# Nanobody design against a Cellulomonas PTS EIIB type-1 domain-containing protein

Target, the PTS EIIB type-1 domain-containing protein: MDRDRGRGAVPRAARGTARGGGGGDVNDPGVSDEEIARALVALVGGVGNIEAVTSCAVRVRFVLRDFGAVDEDGVRGVPGVVMVARQAGQFQVVLGGRAIPVLRAVRGVLGA

Starting nanobody (both chains are numbered sequentially): EVQLVESGGGLVQAGGSLRLSCVASGITISGRMMAWYRQPPGNERDWVATIYGSETKYADSVKGRFTVSRDNAKNTLYLQMNSLEPEDTATYYCWDTRDDIWGQGTLVTVSS

The two are predicted to dock like this:
């Protein structure tokens, strides 16, 4: 029997520049790279839609079977995502300094 | 087994308000990235809002009118919808990004 309890440790909330939306904001990444990666994989159409994933210093780049399966607005809603772009035949997600660790997490979700 | 159950939908006049609930079981929503989506009749599912910790993000079409929140003690995600418009008519779903699990949806109809 699990009780509802609101007394778990509260993660440290960073106070920085808010990007849209209401409620108390945390602009510093409090979301794990794994959580971002799972959201991104689902939002670009799932594991079966991803042909390749790479990164540069600030972007994770997806080569997809069907770009029509991408939920671009949902990707923009993922904490840590700064912006998206379609470039060089890729769907690109700007994550700043988190790009490489998120890529590694995406590869973990994909089983690589 | 993860299960999400939305409720609180119904018929409301334009300008009115509704609060939707999404009760989770099989997971603890604290520390998870959760989202609300909506599917207008005959259209694709559209992103509405995402919450992680204290960070929230909203689609431009709902900013200032909708507020996502959660009650960790009740393991429940909420969507407070104010100043409703006919364009808000849709089936609303909650989404657990980590497990890629969706609820069954709750229908909101906004009449003029």
């Amino acid at each position: 029997m699990d009780r509802d309890r609101g007394r778990g440790a509260v993660p440290r909330a960073a106070r920085g520049t808010a990007r849209g939306g209401g409620g108390g904001d945390v602009n510093d990444p409090g979301v794990s790279d794994e959580e971002i990666a799972r959201a991104l994989v689902a939002l670009v159409g799932g594991v079966g839609n991803i042909e390749a994933v790479t990164s540069c210093a600030v972007r994770v780049r997806f080569v997809l079977r069907d770009f029509g399966a991408v939920d671009e607005d949902g990707v923009r809603g993922v904490p840590g995502v700064v912006m998206v772009a379609r470039q060089a035949g890729q769907f690109q997600v700007v994550l700043g300094g988190r790009a490489i660790p998120v890529l590694r997490a995406v590869r973990g979700v994909l089983g690589a | 087994e993860v299960q999400l159950v939305e409720s609180g939908g119904g018929l409301v006049q334009a300008g009115g308000s509704l609060r939707l609930s999404c009760v989770a079981s099989g997971i603890t929503i604290s520390g998870r990235m959760m989202a609300w989506y909506r599917q207008p009749p005959g259209n694709e599912r559209d992103w509405v809002a995402t919450i992680y910790g204290s960070e929230t993000k909203y689609a431009d079409s709902v900013k200032g009118r909708f507020t996502v929140s959660r009650d960790n003690a009740k393991n429940t995600l909420y969507l407070q919808m104010n100043s409703l418009e006919p364009e808000d008519t849709a089936t609303y779903y909650c989404w657990d990004t980590r497990d890629d699990i969706w609820g069954q949806g709750t229908l909101v109809t906004v009449s003029s």

The structures and outcomes described here are computed predictions, plausible but untested by experiment.

## 1. Tyr52→Glu and Tyr58→His

Both substitutions are in the nanobody's CDR2. Tyr52 rests on target Gly30 and Val31 and hydrogen-bonds to the Gly30 backbone, while Tyr58 has no consistent contact. The pair is predicted to be strongly deleterious, and no reliable binding mode emerges. A carboxylate probably suits this nonpolar loop poorly, though His58 may share responsibility.

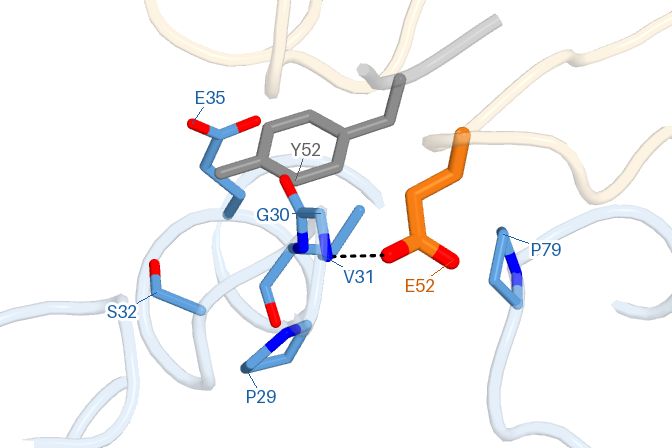
Tyr52→Glu near target Gly30 and Val31, with the old side chain gray, the new one orange and target residues blue. Here and below, any dashes link polar atoms that lie close in one sampled model; the text goes by what most predictions agree on, which may be fewer bonds.

## 2. Arg98→Asn

Arg98, in CDR3, forms a salt bridge with target Glu35. The asparagine design is inferior by the score. The nanobody adopts a different pose, with Asn98 only grazing target Glu35 and Arg38. Losing the charge pair is the likely cost.

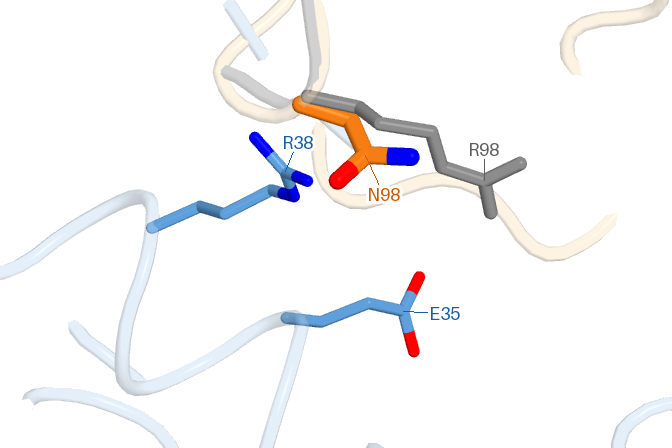
Arg98→Asn beside target Glu35 and Arg38.

## 3. Met33→Ile

Met33, in CDR1, lies against target Glu35, Ala39, Val78 and Pro79, and makes a backbone hydrogen bond to Glu35. The substitution is predicted to be beneficial, and this becomes the working design. In an adjusted pose, Ile33 meets target Val31, Glu35 and Pro79, while nanobody Thr50 gains target Gly77 and Tyr52 gains target Pro79. The shorter, branched side chain may let CDR2 settle closer.

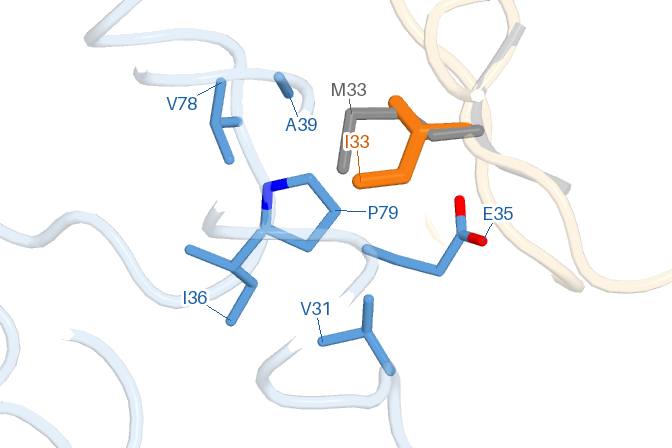
Met33→Ile among target Val31, Glu35, Ala39, Val78 and Pro79.

## 4. Asp100→Met

Asp100, in CDR3, has no lasting target contact. With methionine here, the design is inferior by the score. Met100 reaches target Ala42, but the nanobody moves, losing the packing of Tyr52 on target Pro79 and of Arg98 on target Glu35. The new contact apparently does not repay these losses.

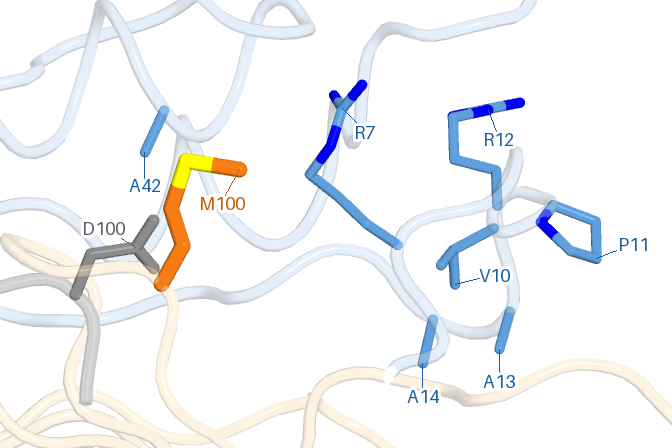
Asp100→Met near target Ala42, Arg7 and residues Val10 to Ala14.

## 5. Ile33→Ala and Asp99→Thr

Ile33 sits against target Val31, Glu35 and Pro79, whereas Asp99, in CDR3, makes no regular contact. Together the substitutions are predicted to be highly deleterious. The model cannot place the nanobody with confidence. Alanine may be too small to fill the space between these target residues, although its effect cannot be separated from that of Thr99.

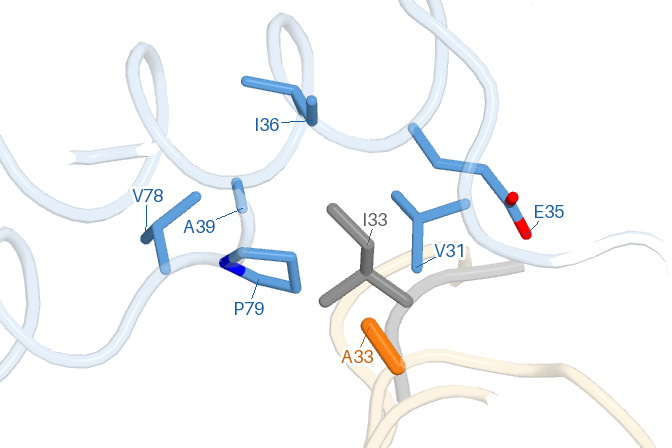
Ile33→Ala near target Val31, Glu35 and Pro79.

## 6. Glu55→Trp and Lys57→Arg

In CDR2, Glu55 touches target Pro79. Lys57 lies on target Gly77 and hydrogen-bonds to the backbone of Arg76, Val78 and Val81. The new design is superior by the score, so both substitutions enter the working design.

Trp55 spans target Pro29, Val78 and Pro79, while Arg57 keeps only the Gly77 contact. As the pose adjusts, Tyr52 loses its hydrogen bond to target Gly30 and its contact with Pro79. A broad ring over nonpolar residues could outweigh the lost hydrogen bonds, but neither substitution is tested alone.

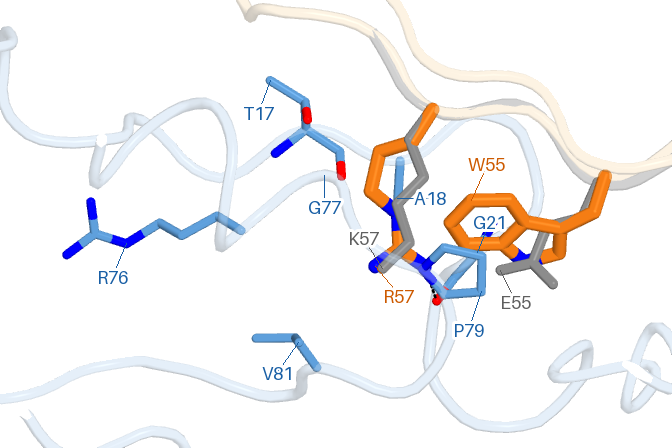
Glu55→Trp and Lys57→Arg near target Arg76, Gly77, Pro79 and Val81.

## 7. Tyr52→Trp and Arg57→Pro

Tyr52 now covers target Pro29, Gly30 and Val31, and Arg57 rests on target Gly77. By the score, this design is far inferior. No dependable pose is found. Tryptophan might crowd the target loop, and proline might distort CDR2 while removing a long, positive side chain; either could be responsible.

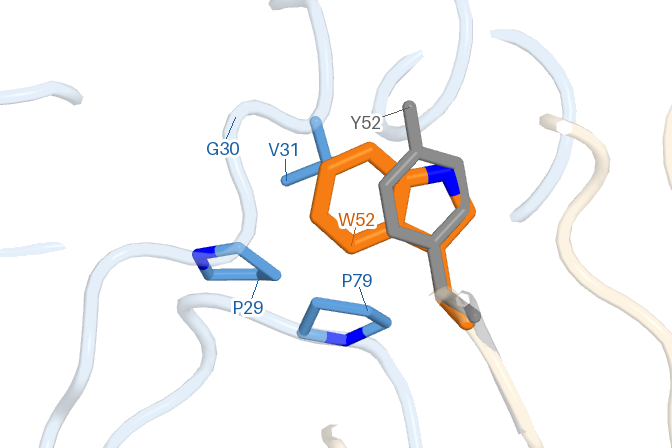
Tyr52→Trp beside target Pro29, Gly30, Val31 and Pro79.

## 8. Gly31→Leu

Nanobody Gly31, in CDR1, only brushes target Glu35. Leucine here is predicted to be deleterious. Its contact is equally marginal, and in the altered pose Arg98 gains a salt bridge with target Glu34. The contacts do not explain the result; CDR1 may need glycine's flexibility.

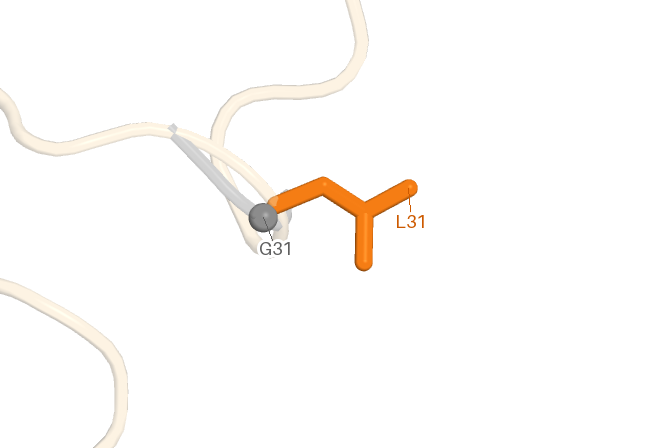
Gly31→Leu, with no target residue near enough to draw.

## 9. Thr56→Val and Ala59→Ser

Neither Thr56 nor Ala59, both in CDR2, holds a contact with the target. The pair is predicted to be neutral and is not carried forward. The new residues also stay out of contact, which probably explains the tolerance. The pose moves, and Arg57 gains a hydrogen bond to the backbone of target Val81, without evident benefit.

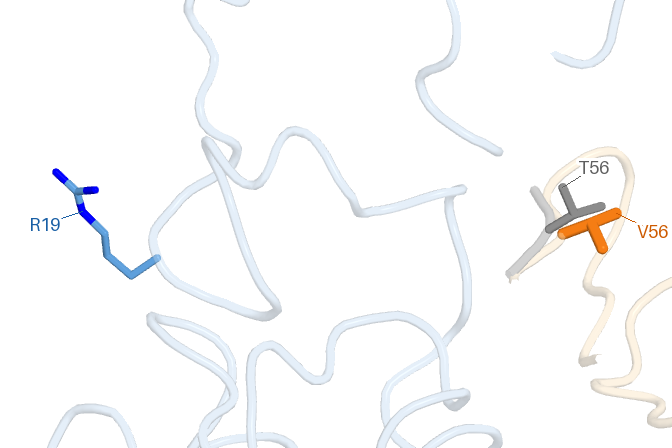
Thr56→Val near target Arg19.

## 10. Trp55→Leu and Thr97→Ile

Trp55 lies across target Pro29, Val78 and Pro79, and Thr97, in CDR3, touches target Ala39. The resulting design is greatly inferior by the score. Ile97 still meets Ala39, but Leu55 has no stable contact. Arg57 gains hydrogen bonds to the backbone of target Val78 and Val81 as the nanobody moves. Losing the ring's packing is a likely cause, though the bulkier Ile97 may contribute.

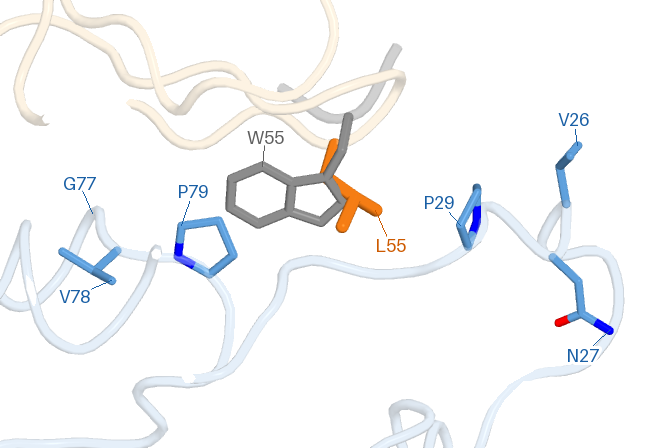
Trp55→Leu near target Pro29, Val78 and Pro79.

## 11. Thr50→Asn

Thr50, in CDR2, sits against target Gly77. This substitution is predicted to be deleterious. The pose changes, and Asn50 trades the packing for a hydrogen bond to the Gly77 backbone. Glycine leaves this part of the helix open to close approach, which may suit compact threonine better than a more polar amide.

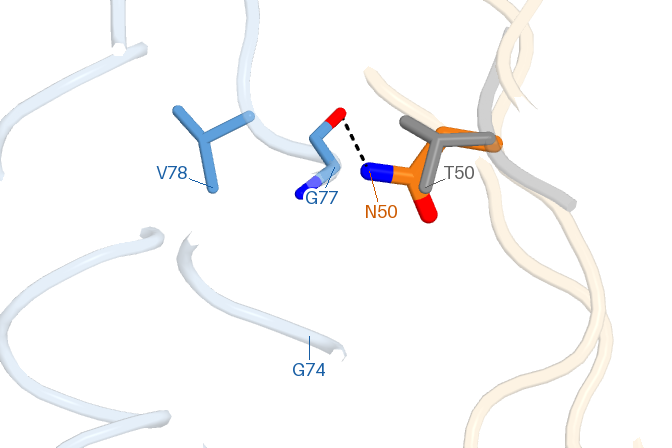
Thr50→Asn beside target Gly74, Gly77 and Val78.

## 12. Tyr52→Phe

Tyr52 rests along target Pro29, Gly30 and Val31. Removing its hydroxyl leaves the design about level by the score, and tyrosine stays. Phe52 keeps the same partners despite some movement of the pose, suggesting that the ring does the work.

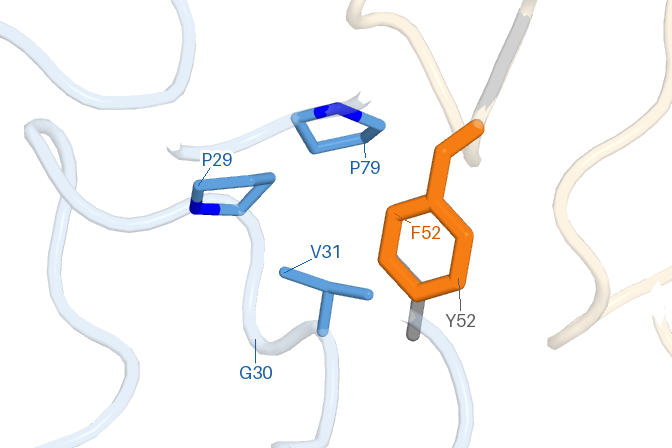
Tyr52→Phe against target Pro29, Gly30 and Val31.

## 13. Arg98→Asp

Arg98 touches target Glu35 and Arg38, forming a salt bridge with the first while lying near the like charge of the second. Reversing its charge is predicted to be severely deleterious. The model finds no convincing pose. Aspartate could in principle pair with Arg38, but losing the salt bridge and repelling Glu35 probably dominate.

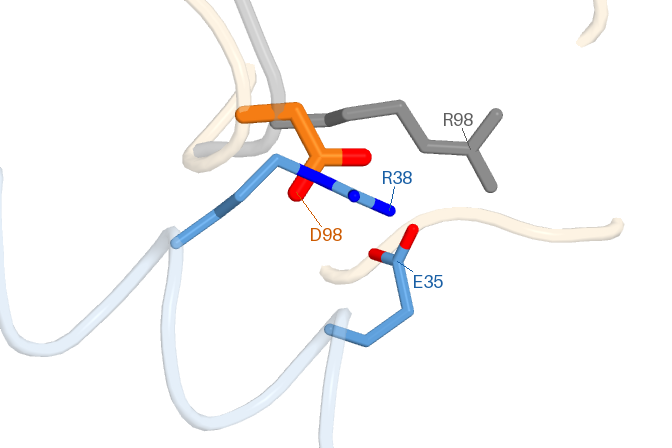
Arg98→Asp near target Glu35 and Arg38.

## 14. Arg57→Gly

Arg57 lies against target Gly77. The glycine design proves much inferior by the score. Gly57 makes no persistent contact, and although the displaced pose restores Tyr52's hydrogen bond to target Gly30, this does not compensate. The position seems to need a long side chain, and glycine may also loosen CDR2.

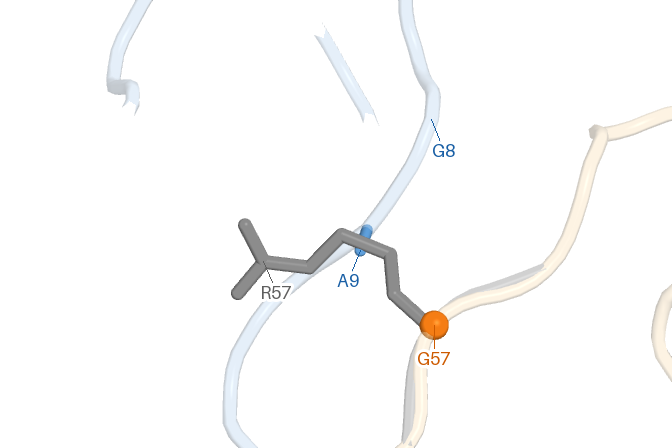
Arg57→Gly with target Gly8 and Ala9.

## 15. Thr97→Ser

Thr97 touches Ala39 on a target helix. Removing its methyl group is predicted to be beneficial, and Ser97 joins the working design. It keeps the Ala39 contact while the nanobody resettles. Trp95 moves from target Ala42 to Ala39, Asp100 reaches target Ala42, and Arg57 hydrogen-bonds to the backbone of target Val81. The smaller residue probably lets CDR3 fit the helix more closely.

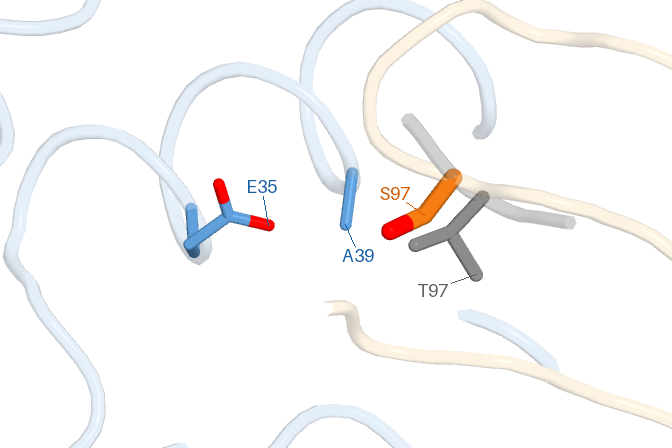
Thr97→Ser near target Glu35 and Ala39.

## 16. Tyr52→Phe

With Ser97 in place, Tyr52 still covers target Pro29, Gly30 and Val31. Phenylalanine is again predicted to be neutral, and the working design keeps tyrosine. The pose moves but the ring retains its partners, so the hydroxyl again appears dispensable.

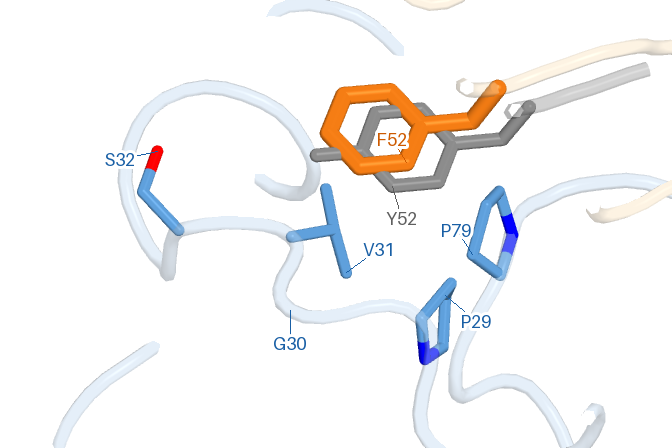
Tyr52→Phe near target Pro29, Gly30, Val31 and Pro79.

## The final design and the target's preferences

The best design is design 15, which carries Met33→Ile, Glu55→Trp, Lys57→Arg and Thr97→Ser. It is far superior to the starting nanobody by the score, and its interface is predicted with confidence.

Final sequence: EVQLVESGGGLVQAGGSLRLSCVASGITISGRIMAWYRQPPGNERDWVATIYGSWTRYADSVKGRFTVSRDNAKNTLYLQMNSLEPEDTATYYCWDSRDDIWGQGTLVTVSS

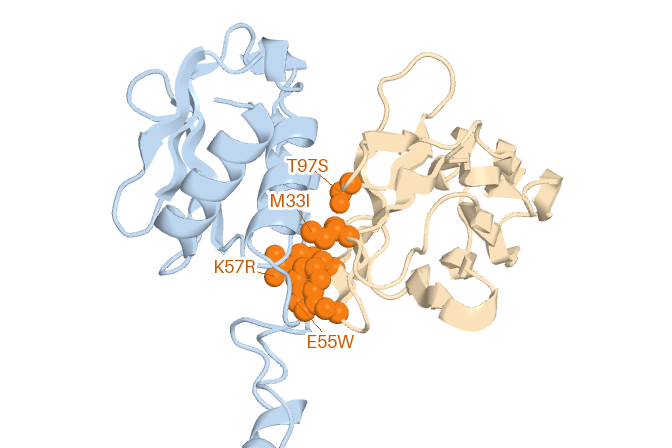
The final complex, with the target pale blue, the nanobody pale orange and side chains that differ from the start as orange spheres.

The predictions favor nonpolar cover for the target loops at Pro29 to Val31 and at Pro79. The nanobody supplies this with isoleucine at 33, tyrosine or phenylalanine at 52 and tryptophan at 55, although the evidence for Trp55 comes only from paired substitutions. Against target Gly77, they favor compact Thr50 and a long, positive residue at 57, where arginine ends up hydrogen-bonded to the backbone of target Arg76 and Val81.

Along the helix from target Glu35 to Leu43, they favor Arg98 for the Glu35 salt bridge and a small serine at 97 against Ala39. Three other nanobody residues support the modelled interface but are never varied: Trp95 on target Ala39 and Leu43, framework Tyr37 hydrogen-bonded to target Asp71, and framework Trp47 on target Asp73, Gly74 and Gly77.

The predictions argue against a neutral amide or especially an acid at nanobody position 98, and against glycine at 57, asparagine at 50, leucine at 31 and methionine at 100. Paired substitutions also suggest caution with alanine at 33, glutamate or tryptophan at 52, leucine at 55, proline at 57 and isoleucine at 97. On this target, an extra hydrogen bond is not expected to make up for lost packing.